Biochemist: The site on this perlucin-like protein from Veneridae clams mixes exposed hydrophobic side chains with acidic and basic ones. How does a binder cover the greasy parts while accommodating the charges?

The target sequence is MFNVNKALVFASVLCVFVEGGCPPGWLSHASSCYLFSHDTEEWIGALNICRELGGQLIEIEDADEDNYILSQARNINKSFWIALSDLQLEGTWVWMNSKAQLVQGAYSNWRPGQPDNSGGDENCANLEDSFHMKWNDLSCHTVQNYICERPNEDTDIVG

The starting minibinder, 91 residues long, is MAEELPPLDLFELLIYLKLLKDRPGFKKNLGDALPAFDAFYAAVKKGEIPPLSPDFSKKIRRYFKKKRKEKSGERLDKFFFKLIEKLAKAQ

Structure prediction before any mutation:
């Protein structure tokens, strides 16, 4: 369907390009641009595709970011990979791009009782649609949608 | 003009190797090349990048050829061998 809101599409695209904001197809929030994929990948494929697009698989560091993602994902009704895994050491979850370890007291939004590592092969994390986009551990080989993020260059000027 | 590659490091190669070994059907596809894969993985854990045997490389590529319908399968093979090449040059 070619013209799903032609006026809105033109306005959004022009504002993004004029303001030096997010690339076409990416959504702006705070200091970041977000891409909600229409295709699906295994976790490592999602990680690499986001890098090829000039960003990274999303790292969720605070409630504002998580709530924004939830608000957008409710319109999509899909589960999404995030950059969190314990592949290098079972039970130690790490954000793969920053290498930041998810330590006690850091922001998290696991569904209740997770991560519990049932079966010992659930080493990647997603935002799980059936758990209202709370974080869930599952097999890294599961094929799911994914969210890429990148810095919004206009926010560097404000600081 | 320098080539701009994604950051590649030993950590990511270890992740790739673990994910390959844990994939359903990978061990069966490797067959008698599985000991060579395990030896390579053990060497990488020590920070070494030994040369890949032709049989090992062929079976890895064959596995990903079967998975080429999946976008991640094709991309994994490209990143896997490119990462090994980069790390081997750095030795």

Structural biologist: It approaches mainly with helices 1 and 5. Every structure and effect here is computed, and none has been confirmed by experiment.

Biochemist: What does changing binder leucine 19 to lysine do in helix 1?

Structural biologist: It is predicted to impair binding severely. Leu19 lies against target Ile44, Leu87, Cys140 and His141, and with lysine no reliable complex emerges. Burying a charge in that largely nonpolar patch is probably too costly.

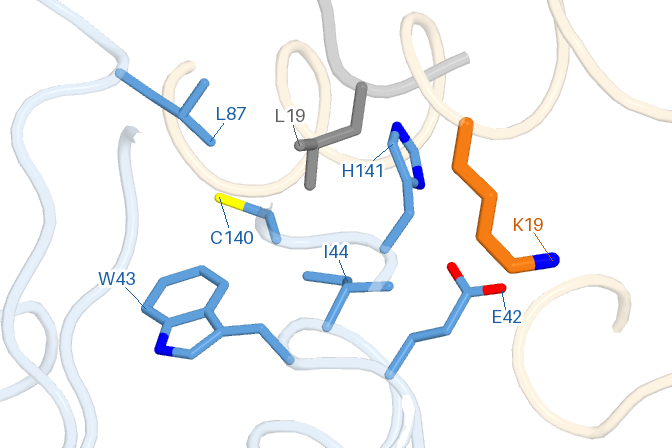
Leucine 19 to lysine near target Ile44, Leu87, Cys140 and His141, with the old side chain gray, the new one orange and target residues blue. Dashes in these pictures mark polar contacts in a single prediction; a bond that most other predictions lack is treated as absent in the text.

Biochemist: And glutamate 70 to tyrosine with lysine 71 to methionine, where a loop enters helix 5?

Structural biologist: Predicted affinity is essentially unchanged, so the parent, our best design so far, stays. Lys71 only grazes target Asp39 and Glu41, and Glu70 and both replacements lack lasting partners. Binder Arg23 and Pro24 gain contacts with target His141, without net benefit.

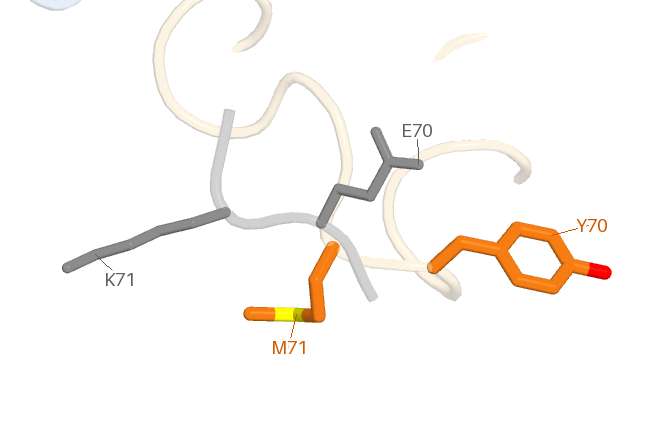
Glutamate 70 to tyrosine and lysine 71 to methionine, with the old binder laid onto the new pose and no target residue close enough to draw.

Biochemist: What about leucine 19 to proline with arginine 75 to glutamate?

Structural biologist: The calculation strongly disfavors the pair and finds no convincing arrangement. The parent has Leu19 in its patch and Arg75, in helix 5, forming a salt bridge with target Glu52. Proline could distort helix 1 and glutamate could repel Glu52, but this step cannot separate the two.

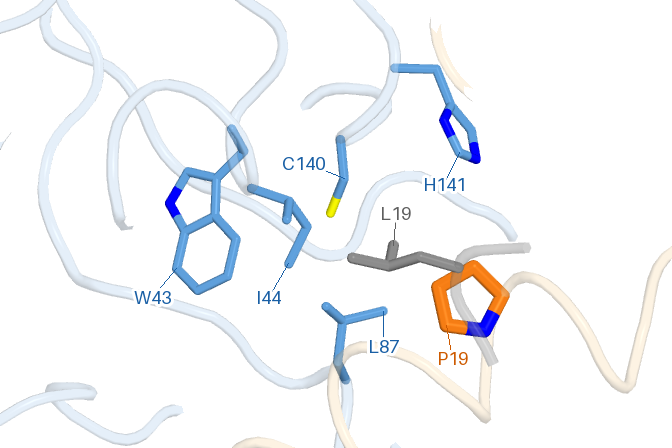
Leucine 19 to proline, one of the two substitutions, near target Trp43, Ile44, Leu87, Cys140 and His141.

Biochemist: How does phenylalanine 79 to valine fare in helix 5?

Structural biologist: It is computed to be favorable and becomes the parent. The ring rests against target Asn48 and Glu52, whereas valine just brushes Asn48, and the binder repositions. Removing bulk beside these polar residues may let the helices settle better.

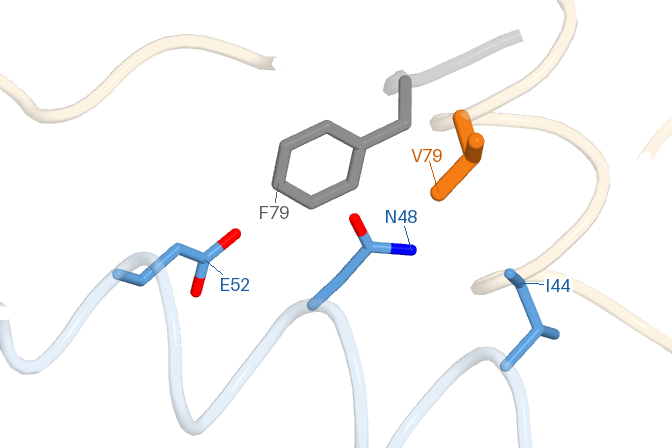
Phenylalanine 79 to valine near target Ile44, Asn48 and Glu52.

Biochemist: Next, isoleucine 15 to leucine in helix 1?

Structural biologist: Predicted affinity falls sharply. Ile15 nestles against target Leu87, Gln88 and Met96, but its isomer yields no dependable binding mode. The two are similarly hydrophobic, so shape is the likely issue: leucine branches one carbon farther from the backbone.

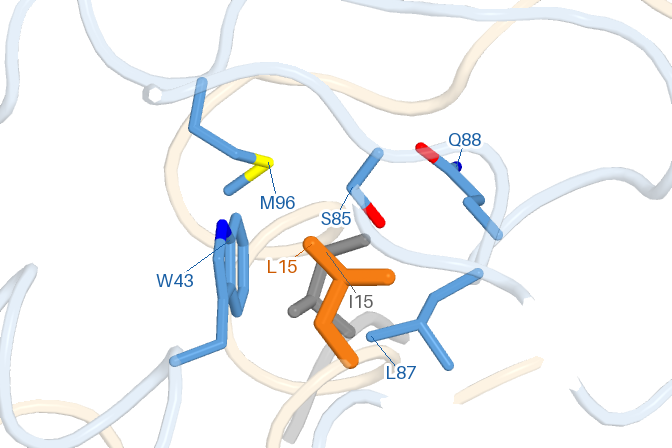
Isoleucine 15 to leucine near target Leu87, Gln88 and Met96.

Biochemist: What happens with arginine 75 to tyrosine?

Structural biologist: The calculation is indifferent, and the parent stays. Arg75 now forms salt bridges with target Glu41 and Glu52 and touches Gly45 and Ile49. Tyrosine instead lies along Gly45, Asn48 and Glu52, hydrogen bonding to Glu52, apparently an even trade.

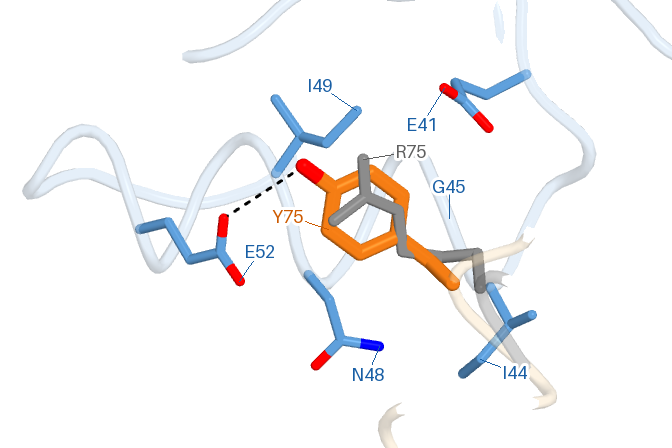
Arginine 75 to tyrosine near target Glu41, Gly45, Asn48, Ile49 and Glu52.

Biochemist: And arginine 75 to glutamate by itself?

Structural biologist: That is computed to be about neutral and is not kept. Glutamate loses both salt bridges and sits near the like charge of target Glu41, but it hydrogen bonds to Asn48, while binder Lys78 pairs with target Glu52. This tolerance points toward proline as the earlier problem, although the parent has changed since.

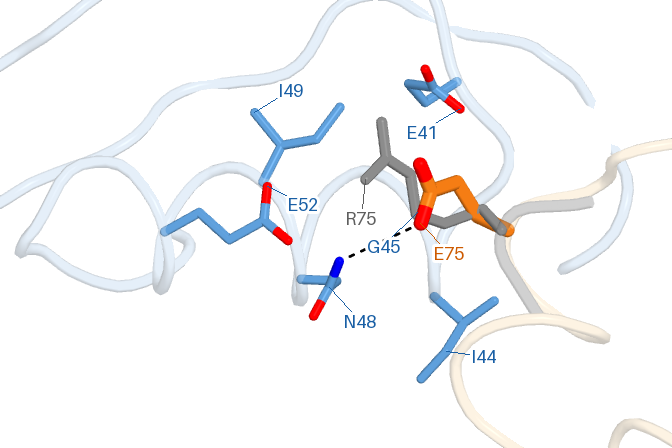
Arginine 75 to glutamate near target Glu41, Gly45, Asn48 and Glu52.

Biochemist: What does aspartate 9 to tyrosine do in helix 1?

Structural biologist: It is expected to hurt. Neither residue holds a consistent contact with the target, though binder Glu12 loses its contact with target Met96. Any effect seems indirect.

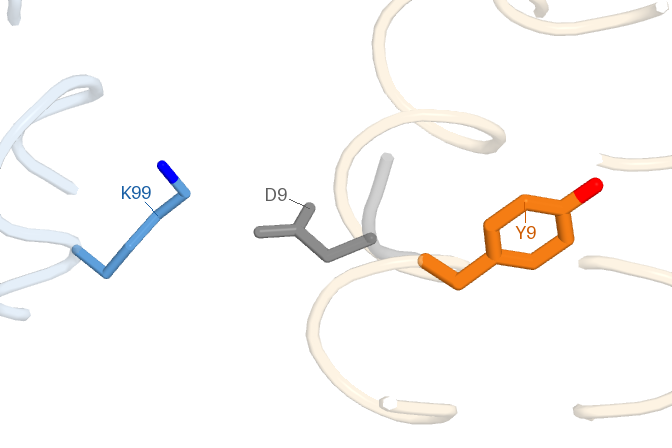
Aspartate 9 to tyrosine near target Lys99.

Biochemist: How about valine 79 to isoleucine?

Structural biologist: The calculation disfavors it, so Val79 stays. Isoleucine presses against target Asn48, which valine only skims. As with phenylalanine, more contact here goes with a poorer prediction, suggesting that a smaller side chain fits better.

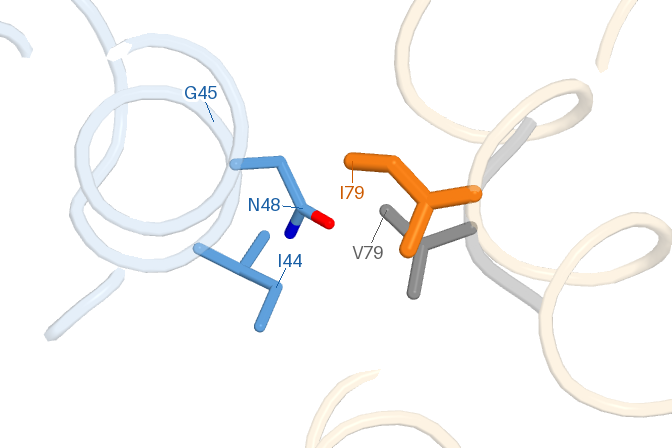
Valine 79 to isoleucine near target Ile44, Gly45 and Asn48.

Biochemist: Suppose we combine isoleucine 15 to valine with lysine 18 to leucine in helix 1?

Structural biologist: Together they are predicted to impair binding, and the binder's placement becomes uncertain. In the parent, both residues touch target Leu87, and Ile15 also meets Gln88 and Met96. Either substitution, or their combination, could be responsible.

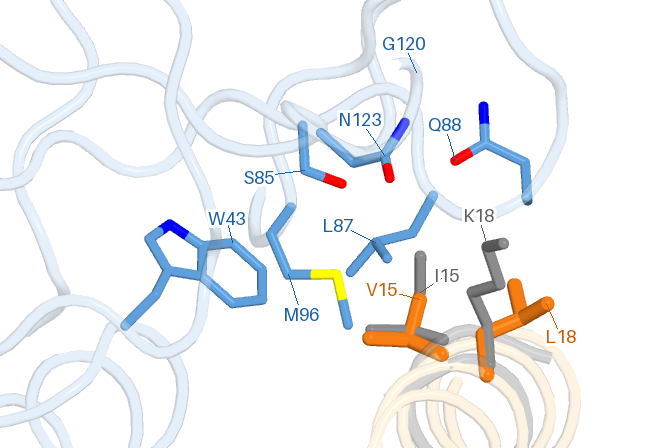
Isoleucine 15 to valine and lysine 18 to leucine near target Leu87, Gln88, Met96 and Gly120.

Biochemist: What comes of glutamate 12 to arginine, also in helix 1?

Structural biologist: It is computed to be highly unfavorable. Glu12 forms a salt bridge with target Arg51 and touches Met96, while arginine gives no credible complex. With target Lys99 also nearby, a positive charge here is probably repelled.

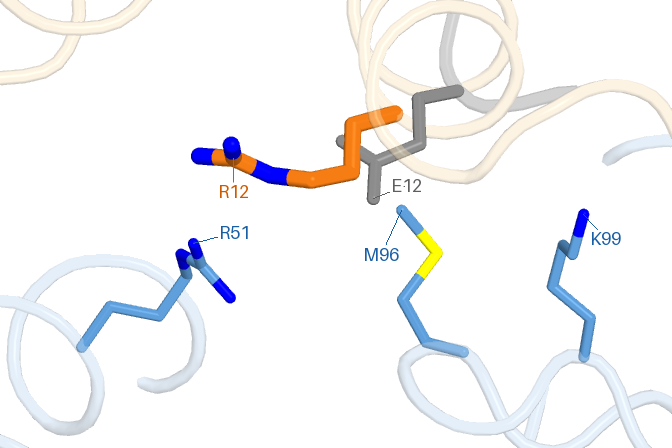
Glutamate 12 to arginine near target Arg51, Met96 and Lys99.

Biochemist: And aspartate 9 to serine?

Structural biologist: Predicted affinity falls. Serine, like aspartate, has no regular partner on the target, so contacts do not explain it. Since small and large replacements both lose ground, the negative charge may matter, perhaps through distant attraction to target Lys99.

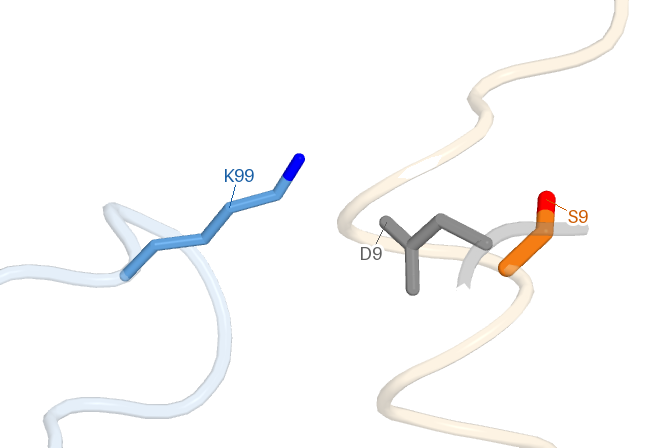
Aspartate 9 to serine near target Lys99.

Biochemist: What about glutamate 3 to lysine, in the N-terminal loop, with arginine 75 to phenylalanine?

Structural biologist: The pair is predicted to improve binding greatly and becomes the parent. Glu3 has no stable contact, whereas Lys3 makes a backbone hydrogen bond with target Gln101. Phe75 gives up arginine's salt bridges and lies against target Ile44 and Asn48. The binder shifts, bringing its Leu5 to target Gln101 and its Arg23 and Pro24 to target His141. Covering Ile44 and anchoring the loop could both help, but neither substitution can be credited alone.

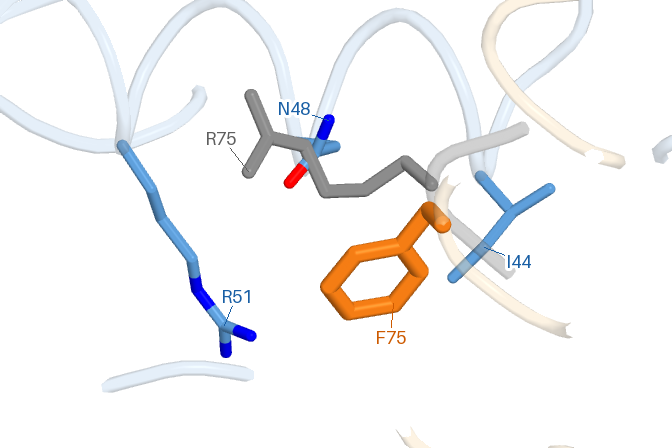
Arginine 75 to phenylalanine, one of the two substitutions, near target Ile44, Asn48 and Arg51, with the old binder laid onto the new pose.

Biochemist: How does glutamate 12 to aspartate compare with that parent?

Structural biologist: It is expected to hurt considerably. Glu12 now only lightly contacts target Arg51 and Met96; aspartate touches Met96 and forms a salt bridge with Lys99. However, the binder moves, its Lys3 loses target Gln101, and its Leu5 leaves target Val94 and Lys99. The shorter acid may reach its partner at the expense of the N-terminal loop.

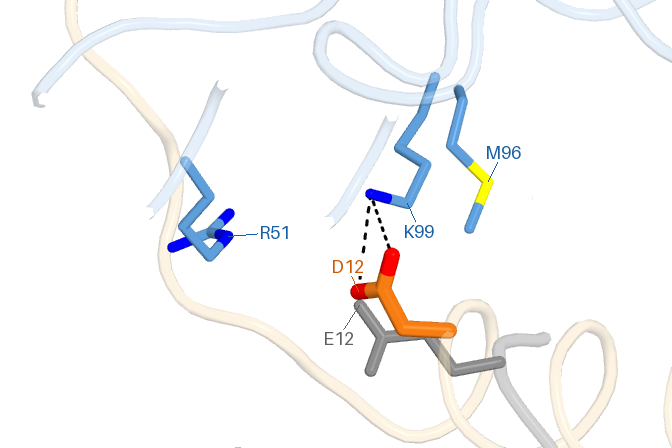
Glutamate 12 to aspartate near target Arg51, Met96 and Lys99.

Biochemist: And proline 6 to alanine, in that loop, with leucine 19 to valine?

Structural biologist: Predicted affinity drops steeply. Alanine loses proline's faint contact with target Gln88. Valine keeps target Ile44 and Leu87 but loses Cys140 and the backbone hydrogen bond to His141. The binder shifts and gains contacts elsewhere, including one from its Tyr16 to target Asn48, while Lys3 and Leu5 lose their hold. A looser loop or an underfilled patch could each contribute.

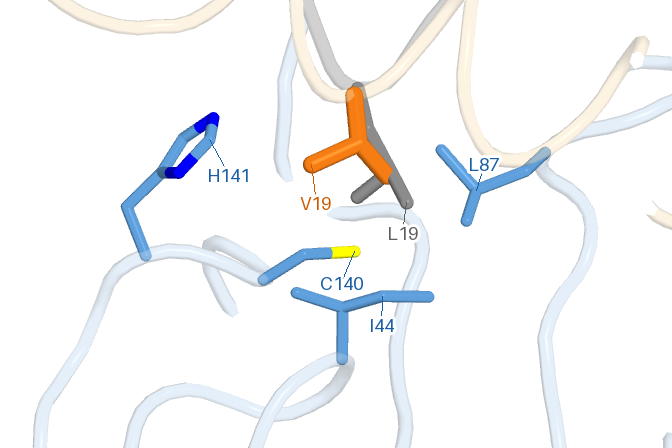
Leucine 19 to valine, one of the two substitutions, near target Ile44, Leu87, Cys140 and His141.

Biochemist: What does serine 72 to glutamate do in helix 5?

Structural biologist: It is strongly disfavored by the calculation. Ser72 sits against target Glu42 and hydrogen bonds to it, so glutamate puts a likely repulsion in place of that bond. Binder Lys71 gains a salt bridge with target Glu41, but the same Lys3 and Leu5 contacts disappear.

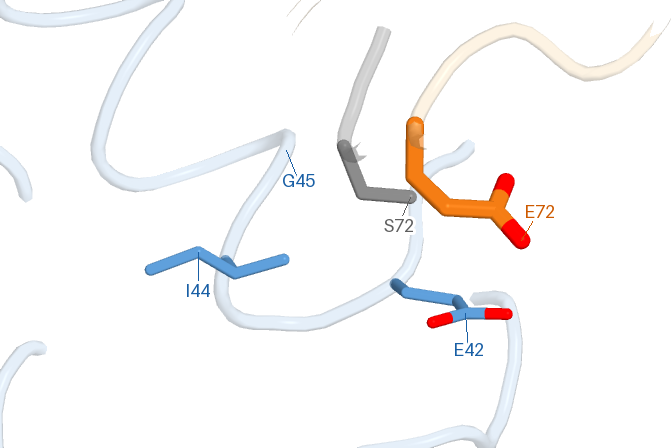
Serine 72 to glutamate near target Glu42, Ile44 and Gly45.

Biochemist: How about tyrosine 16 to glutamine in helix 1?

Structural biologist: That is predicted to impair binding badly, leaving no trustworthy complex. Tyr16 makes only glancing contact with target Ile44, too little to explain the loss. The ring might instead support the binder's own fold.

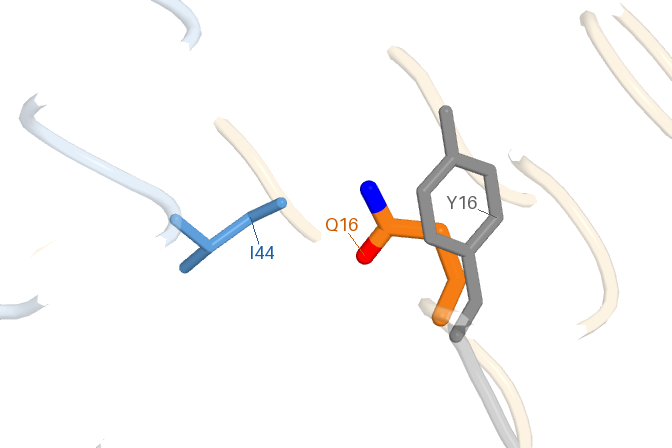
Tyrosine 16 to glutamine near target Ile44.

Biochemist: And isoleucine 15 to valine by itself?

Structural biologist: Predicted affinity rises, and the substitution is kept. Valine retains target Leu87, Gln88 and Met96, even as binder Glu74 comes near the like charge of target Glu52. Unlike leucine, it preserves isoleucine's beta branch, and its smaller size may fit more comfortably. That casts suspicion on lysine 18 to leucine in the earlier pair, though the parent differs.

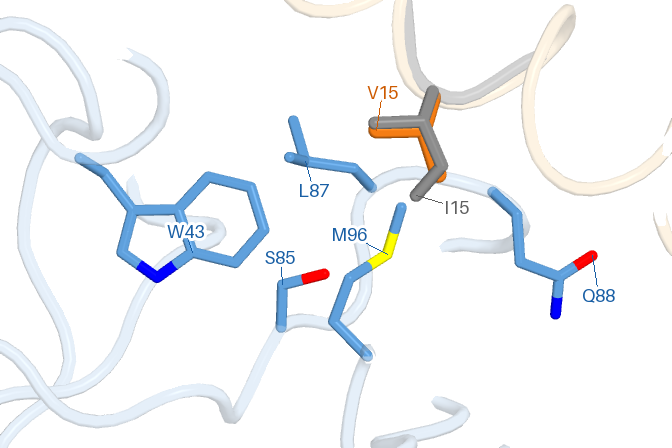
Isoleucine 15 to valine near target Leu87, Gln88 and Met96.

Biochemist: Which design comes out best overall?

Structural biologist: This one, carrying Lys3, Val15, Phe75 and Val79. Its interface is confidently modelled, and its predicted binding is far better than at the start.

Its sequence is MAKELPPLDLFELLVYLKLLKDRPGFKKNLGDALPAFDAFYAAVKKGEIPPLSPDFSKKIRRYFKKKRKEKSGEFLDKVFFKLIEKLAKAQ

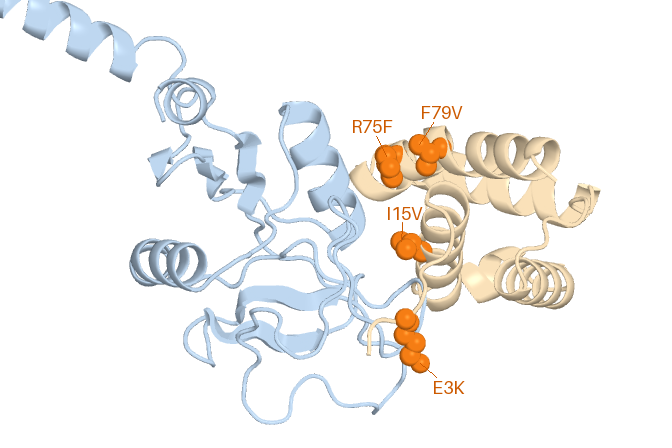
The final complex, with the target pale blue, the binder pale orange and the side chains that differ from the start as orange spheres.

Biochemist: So what does this target want from a binder?

Structural biologist: The predictions favor a well-shaped hydrophobic face on helix 1. Binder Phe11 and a small, beta-branched Val15 cover target Gln88 and Met96, while Leu19 spans target Ile44, Leu87, Cys140 and His141. They also favor keeping Tyr16 and Asp9, for less clear reasons, and probably Lys18, which hydrogen bonds to the backbone of target Gly120.

Around that face, they favor glutamate at binder position 12, finally paired with target Lys99, and serine at 72, which joins Arg23 in engaging target Glu42. Phe75 against target Ile44 and Lys3 at target Gln101 are favored as a pair, with a small side chain at 79.

They advise against lysine at 19, leucine at 15, arginine or aspartate at 12, glutamate at 72 and bulk at 79. Proline or valine at 19 is suspect too, though each appears only alongside another substitution.